The target is a bacterial SAM-dependent methyltransferase, or possibly one domain of it.

Target sequence: MIPFNYLGYFFKHFGSVIYPKEVLDELCIFLEQLKGEESVLDVGAGTGVMSEFAHRCNSNLKYVAVDPAEGMLKYAPNYAQVHVGMAEALPFEDDNFEAVLMGESLHHFNDPDVAMKEVVRVLKKDGKLFIYDFDFGTFRGKAICTMEKLLGEPGHFYEVDALKKMLESHGFKVEISKHKWRYTVSASL

The site is mostly helical. One stretch runs from Tyr6 to Ile18, another from Phe139 to Leu151, and Lys180, Trp181 and Arg182 lie alongside.

The starting design is a 67-residue minibinder: SFARMMREQPQEALVVLREAMAILEAAIQDTRDNYPPDSEEAKGIIDSFRFMMSLVRDMREESLRNM

Here is the predicted structure of the unmutated complex.
């Protein structure tokens, strides 16, 4: 069975594929917290859209992208170092990144708790996490969840309160903002 | 899998598909209610949900053939 990334990818082209201005502003504010030539990991990067927008905000950072789909990574921008890998087993050493980004990828992880343990492992002390994903407590988010289930693409579909609890259980201090049918997370260890 | 349900339990699959259609219709209406009338973003969202509705209709037709 083909992975359900096609439906999420389809929405990027026919729906709200463009990150709204308010989300991009939050991403830029998040990245301004980073100092010098710090390293940023884009988990579930796909074609590197999150890395591209992040690079526009701060081109001095070192961008690394990881996704299980090698075919998508070949379209990533050339300033992002690409790696094939799963969120649940990141191919990086402990304490390697100052920040992790997740753009519309969290809900596709096979095991979000294992993935978050890996994110905490590869983050440096005081590391930061930014997430942009669907709010599955909304009508539009529920529609996406329903279709992914019908097409046999399982995932972990969080509403905001459940996501916050899950991230806090891994040691993050969490701020979440709602943007209609999507949310952003700015979190720190 | 849902494909198996459509083959082996088509009556139950039809219940699920009716509920899926209702969810998709609600998502379209919510988009209309919360975006300006000529929003390009809303047009894209609605078109995407209409495509999904066509997939649900195809699944419904297949389930009916299995009854």
């Amino acid at each position: 069975m083909i992975p359900f990334n096609y439906l999420g990818y389809f929405f990027k082209h026919f729906g709200s594929v463009i990150y709204p201005k308010e989300v991009l502003d939050e991403l830029c504010i998040f990245l301004e917290q980073l100092k010098g030539e710090e390293s940023v990991l884009d988990v579930g990067a796909g074609t590197g859209v999150m890395s591209e927008f992040a690079h526009r905000c701060n081109s001095n950072l070192k961008y690394v992208a990881v996704d299980p789909a090698e075919g998508m990574l070949k379209y990533a921008p050339n300033y992002a170092q690409v790696h094939v890998g799963m969120a649940e087993a990141l191919p990086f050493e402990d304490d390697n990144f100052e920040a992790v980004l997740m753009g519309e990828s969290l809900h596709h992880f096979n095991d979000p708790d294992v993935a978050m343990k890996e994110v905490v492992r590869v983050l440096k002390k005081d590391g930061k996490l930014f997430i942009y994903d669907f709010d599955f407590g909304t009508f539009r988010g529920k529609a996406i969840c329903t279709m992914e289930k019908l097409l046999g693409e399982p995932g972990h579909f969080y509403e905001v309160d459940a996501l916050k609890k899950m991230l806090e259980s891994h040691g993050f201090k969490v701020e979440i903002s709602k943007h209609k049918w999507r949310y952003t997370v700015s979190a720190s260890l | 899998s849902f494909a198996r349900m459509m083959r082996e339990q088509p009556q139950e699959a039809l219940v699920v598909l009716r509920e899926a259609m209702a969810i998709l219709e609600a998502a379209i209406q919510d988009t209309r209610d919360n975006y300006p009338p000529d929003s390009e973003e809303a047009k894209g969202i609605i078109d995407s949900f209409r495509f999904m509705m066509s997939l649900v209709r195809d699944m419904r037709e297949e389930s009916l053939r299995n009854m």

Its second and third helices supply most of the contacts. All structures and outcomes here are computed, with each verdict resting on a score for the predicted interface and not on an experiment. Each candidate is made from, and compared with, the best design so far.

Problem: What does Ala20→Glu/Ile23→Lys do in the binder's second helix?

Solution: Predicted binding is reduced. Ala20 grazes target Thr146 and Leu150, while Ile23 rests against target Lys142 and Ala143. Charges may suit this surface poorly, but the candidate cannot be placed reliably and neither change is isolated.

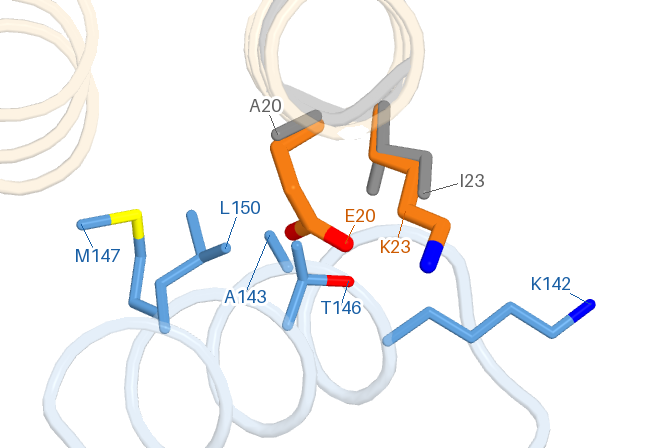
Ala20→Glu/Ile23→Lys laid onto the earlier pose, with old side chains gray, new ones orange, and target residues including Lys142, Ala143 and Thr146 blue. Here and below, any dashes link polar atoms that lie close in one sampled model; the text counts only contacts that most of the models share.

Problem: How does Ser48→Met fare in the third helix?

Solution: The modelled interface improves greatly, and Met48 is carried forward. Serine scarcely reaches target Phe10 and Phe14, whereas methionine packs against both, plus Val17 and Ile18. The longer, nonpolar chain probably fills hydrophobic space that serine leaves empty.

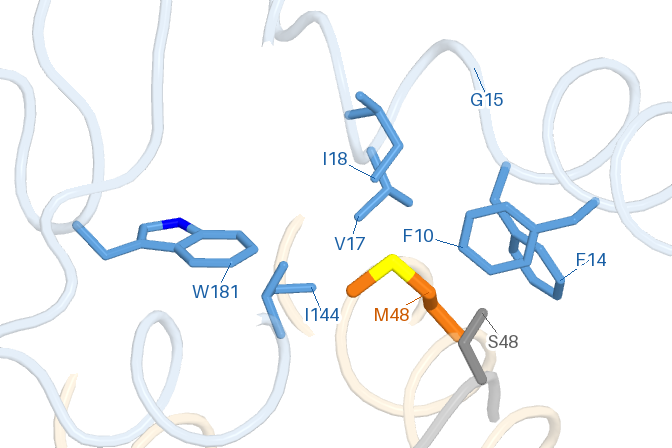
Ser48→Met among target Phe10, Phe14, Val17 and Ile18.

Problem: What follows from Ile23→Thr/Ile45→Leu, in the second and third helices?

Solution: The pair is computed to be unfavorable. Thr23 keeps target Ala143 but trades Thr146 for Lys142. Leu45 retains target Val17 and Trp181 and adds Arg140, which loses its hydrogen bond to binder Tyr35. Either change could be responsible.

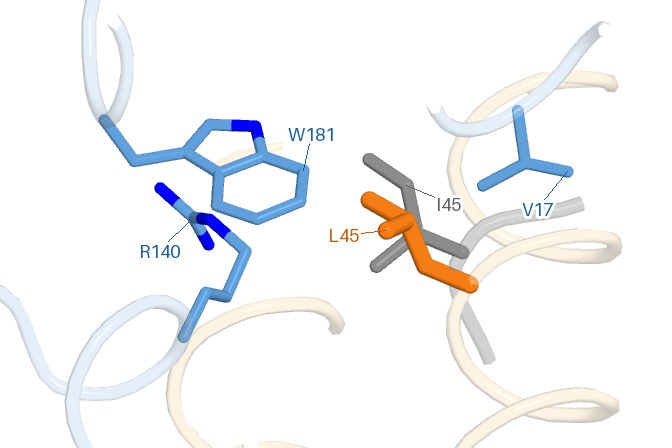
Ile45→Leu with target Val17, Arg140 and Trp181.

Problem: Does lengthening a second-helix acid, Asp30→Glu, matter?

Solution: Predicted binding is essentially unchanged, so Asp30 stays. Both acids form a salt bridge with target Arg140. Glutamate adds hydrogen bonds to the backbone of target Phe139 and Arg140, perhaps offset by the loss of binder Tyr35's hydrogen bond.

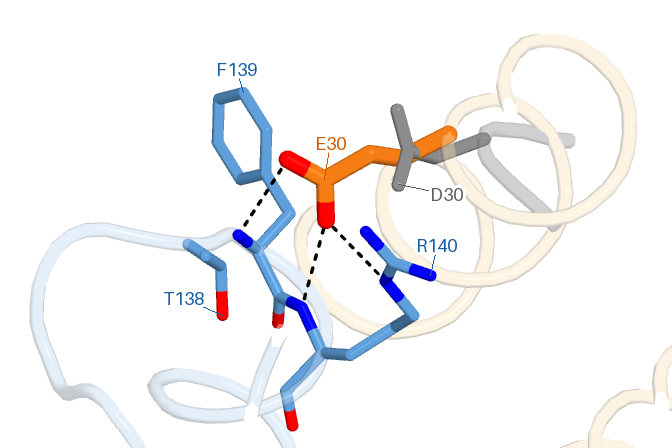
Asp30→Glu beside target Thr138, Phe139 and Arg140.

Problem: What happens with Met52→Arg in the third helix?

Solution: The modelled interface deteriorates sharply. Met52 lies against target Phe10 and Met147, and the arginine candidate has no dependable binding geometry. Placing a charge among nonpolar groups is the likely cost.

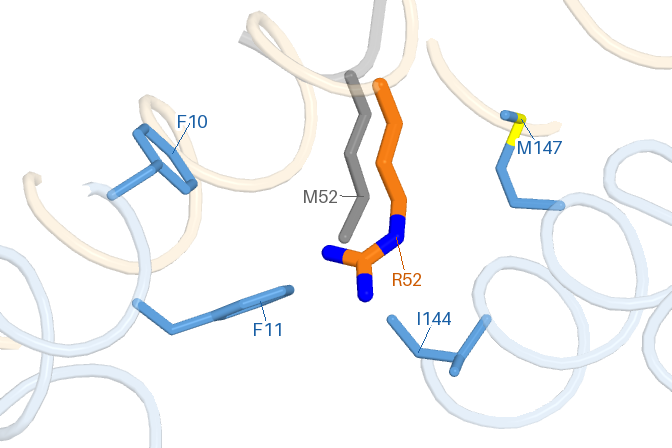
Met52→Arg near target Phe10, Ile144 and Met147.

Problem: What is the effect of Tyr35→Ser in the binder's loop?

Solution: The score is about level, and Tyr35 remains. Serine gives up the hydrogen bond to target Arg140 and makes no lasting contact. Binder Thr31 now bonds to that arginine, which may compensate.

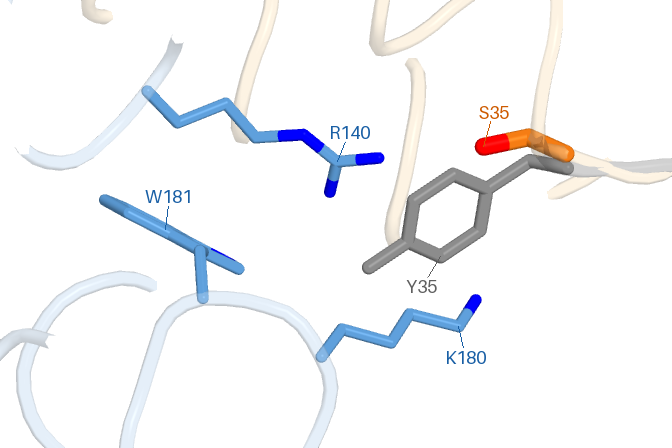
Tyr35→Ser with target Arg140, Lys180 and Trp181.

Problem: How does Asn34→Asp, at the end of the second helix, compare?

Solution: Predicted binding is improved, and Asp34 joins Met48 in the best design so far. Asparagine only brushes target Arg140 and Lys180. Aspartate forms salt bridges with both, plus a backbone hydrogen bond to Lys180. Since the two side chains are similar in size, charge is the likely explanation.

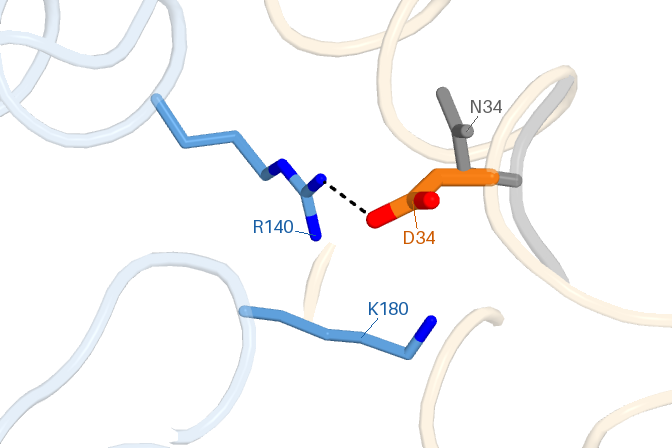
Asn34→Asp beside target Arg140 and Lys180.

Problem: What comes of Leu24→His in the second helix?

Solution: It is computed to be roughly neutral and is not kept. Leucine touches target Met147, while histidine meets Ala143 and Thr146 and hydrogen-bonds to the Ala143 backbone. One set of contacts seems to substitute for the other.

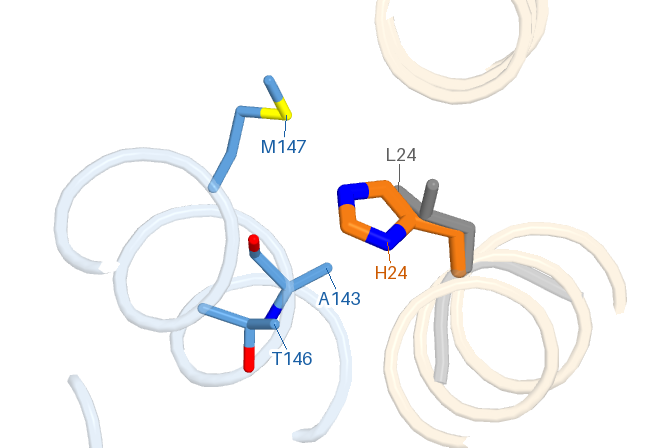
Leu24→His near target Ala143, Thr146 and Met147.

Problem: What does Asp34→Met do at the second helix's end?

Solution: This candidate is inferior by the score. Methionine still touches target Lys180, but the salt bridges to it and Arg140 disappear. That supports the inference that position 34 contributes through charge.

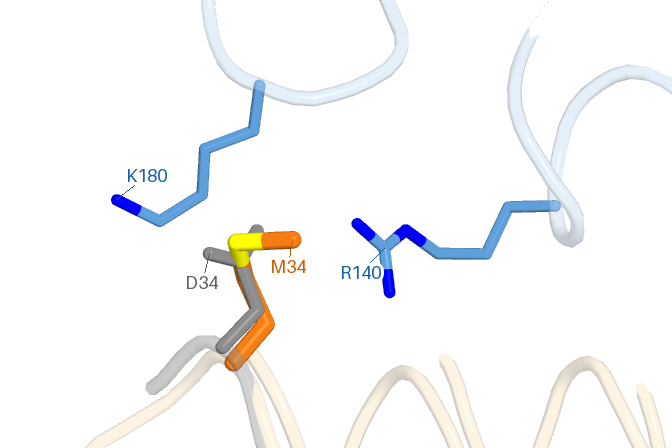
Asp34→Met with target Arg140 and Lys180.

Problem: How does the second helix take Ala20→Leu/Thr31→Tyr?

Solution: Predicted binding is greatly reduced, and no trustworthy placement emerges. Ala20 lies just within reach of target Thr146 and Leu150, as Thr31 does of target Arg140. Larger side chains may crowd the interface, though the blame cannot be divided between them.

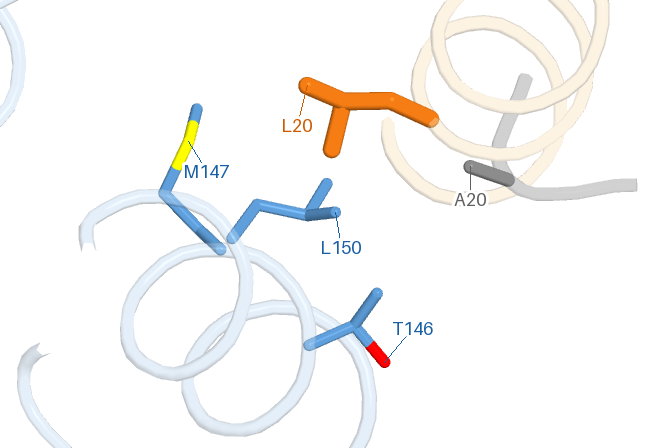
Ala20→Leu near target Thr146, Met147 and Leu150.

Problem: What results from Phe49→Ala in the third helix?

Solution: The modelled interface deteriorates. The ring contacts target Arg140, Ala143 and Trp181, while alanine holds none of them. Binder Asp34 also loses its salt bridge to target Lys180. Lost packing is the probable cause.

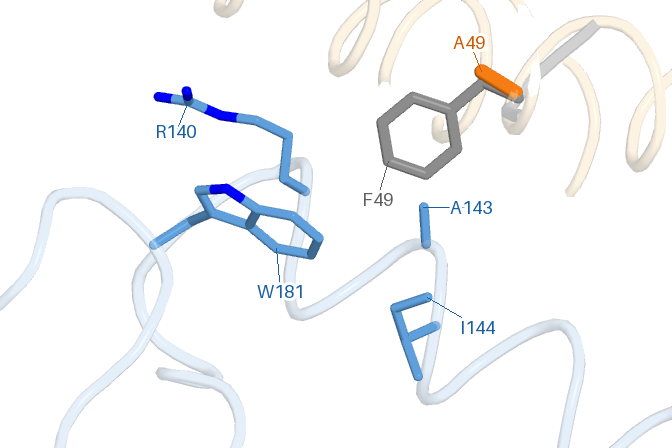
Phe49→Ala among target Arg140, Ala143 and Trp181.

Problem: Does shifting a side-chain branch, Leu55→Ile in the third helix, make a difference?

Solution: Predicted binding is about the same, so Leu55 stays. Both isomers touch target Met147, and isoleucine exchanges target Tyr6 for Ile2. Either hydrophobic shape appears acceptable.

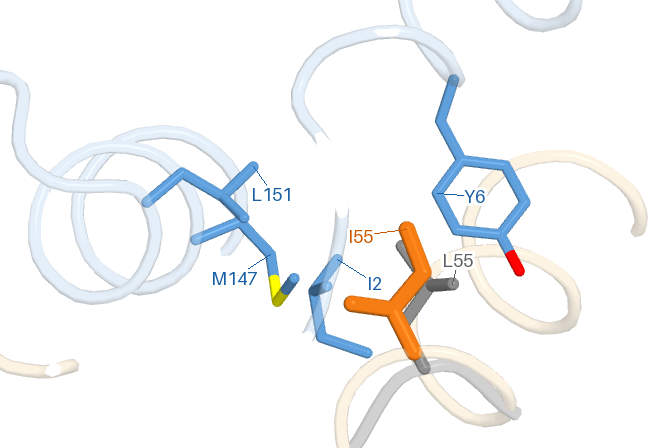
Leu55→Ile with target Ile2, Tyr6 and Met147.

Problem: What about Phe2→Met/Asp30→Trp, in the first and second helices?

Solution: The combination is computed to be strongly unfavorable. Met2 preserves the contact with target Leu150. Trp30 keeps target Phe139 but forfeits the Arg140 salt bridge, and binder Asp34 loses its bridge to target Lys180. Removing the acid is a plausible cause, although neither change is tested alone.

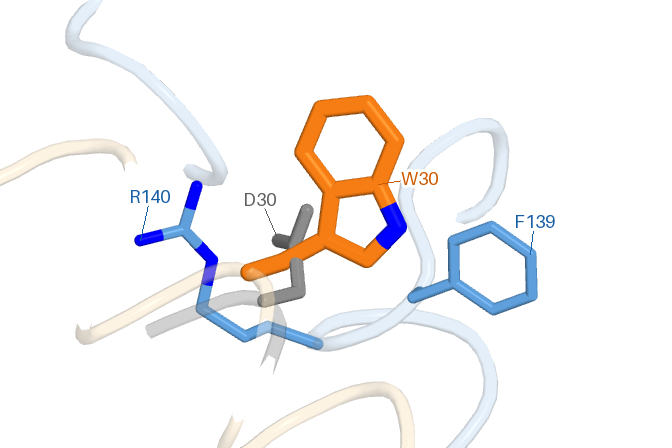
Asp30→Trp beside target Phe139 and Arg140.

Problem: How does Asp30→Glu behave with binder Asp34 present?

Solution: Predicted binding is again practically unchanged, and the change is not kept. Glutamate gains the same backbone hydrogen bonds to target Phe139 and Arg140, but Asp34's salt bridge to target Lys180 goes, possibly cancelling the benefit.

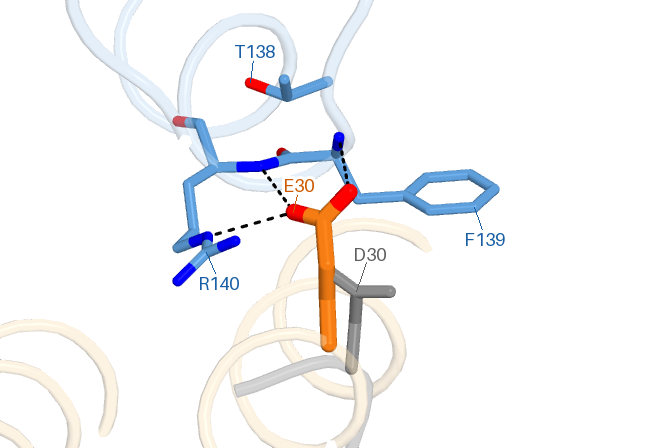
Asp30→Glu with target Thr138, Phe139 and Arg140.

Problem: What does Asp30→Glu/Ile45→Glu do across the second and third helices?

Solution: This candidate is superior by the score, and both changes are carried forward. Glu30 repeats its backbone hydrogen bonds. Position 45 gives up target Val17 but gains salt bridges to Arg140 and Arg182 and a hydrogen bond to Trp181. A close approach of like charges, binder Glu41 and target Glu22, also disappears, as does Asp34's bridge to target Lys180. Since Glu30 alone is neutral, Glu45 probably drives the gain, though it may depend on its partner.

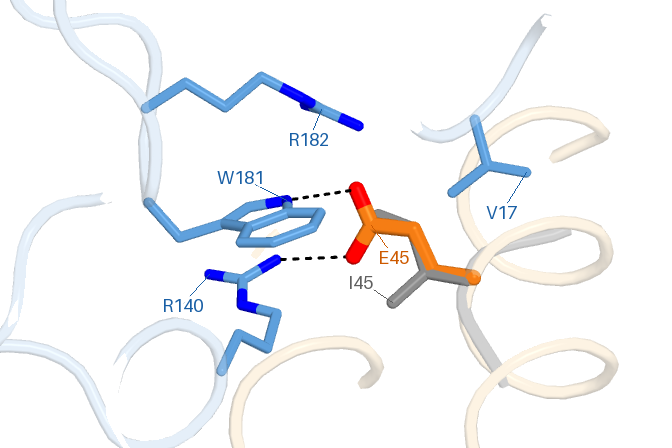
Ile45→Glu among target Val17, Arg140, Trp181 and Arg182.

Problem: How does Met52→Arg fare with these acids in place?

Solution: Predicted binding is reduced, so Met52 stays. Arginine keeps target Met147 but leaves Phe10 for Ile144, and the binder shifts on the target. As before, a charge seems ill suited to this nonpolar patch.

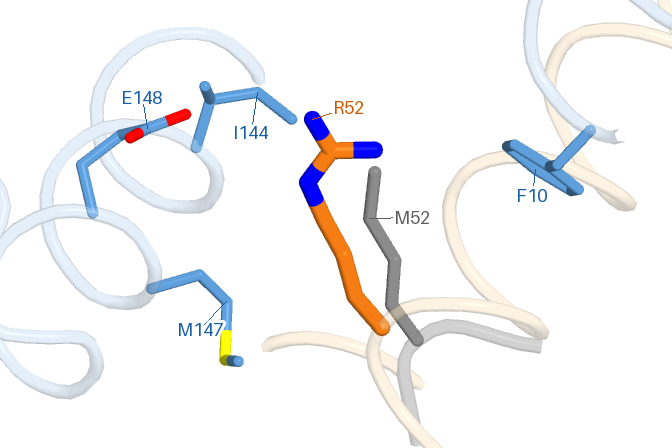
Met52→Arg near target Phe10, Ile144, Met147 and Glu148.

The best design overall carries Asp30→Glu/Asn34→Asp/Ile45→Glu/Ser48→Met. Its interface is modelled with confidence, and its predicted binding is greatly improved over the start.

Final sequence: SFARMMREQPQEALVVLREAMAILEAAIQETRDDYPPDSEEAKGEIDMFRFMMSLVRDMREESLRNM

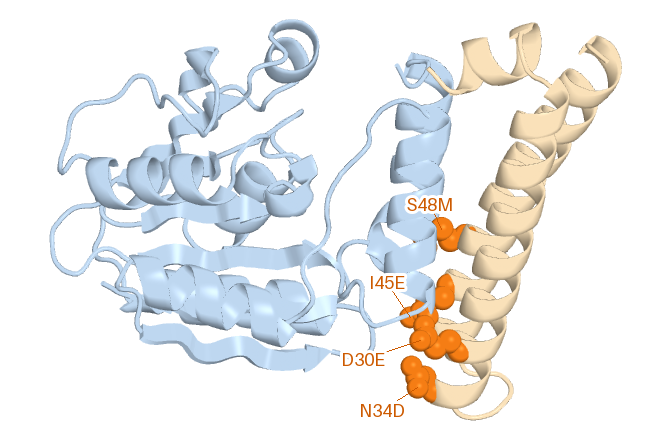
The whole final complex, with the target pale blue, the binder pale orange, and binder Glu30, Asp34, Glu45 and Met48 as orange spheres.

The predictions favor a binder that pairs hydrophobic packing with a cluster of acids. The packing calls for a long nonpolar side chain at binder position 48, reaching target Phe10, Phe14, Val17 and Ile18. It also favors methionine at 52 against target Phe10 and Met147, and a large residue such as phenylalanine at 49. The acids belong at binder positions 30, 34 and 45, around target Arg140 and near Lys180 and Arg182.

Binder positions 24, 35 and 55 tolerate the substitutions tried, and extra hydrogen bonds do not by themselves ensure a predicted gain. The predictions disfavor arginine at 52, alanine at 49 and loss of the charge at 34. Less certainly, because the evidence comes from paired changes, they also disfavor larger residues at 20 and 31, polar ones at 23, and tryptophan at 30.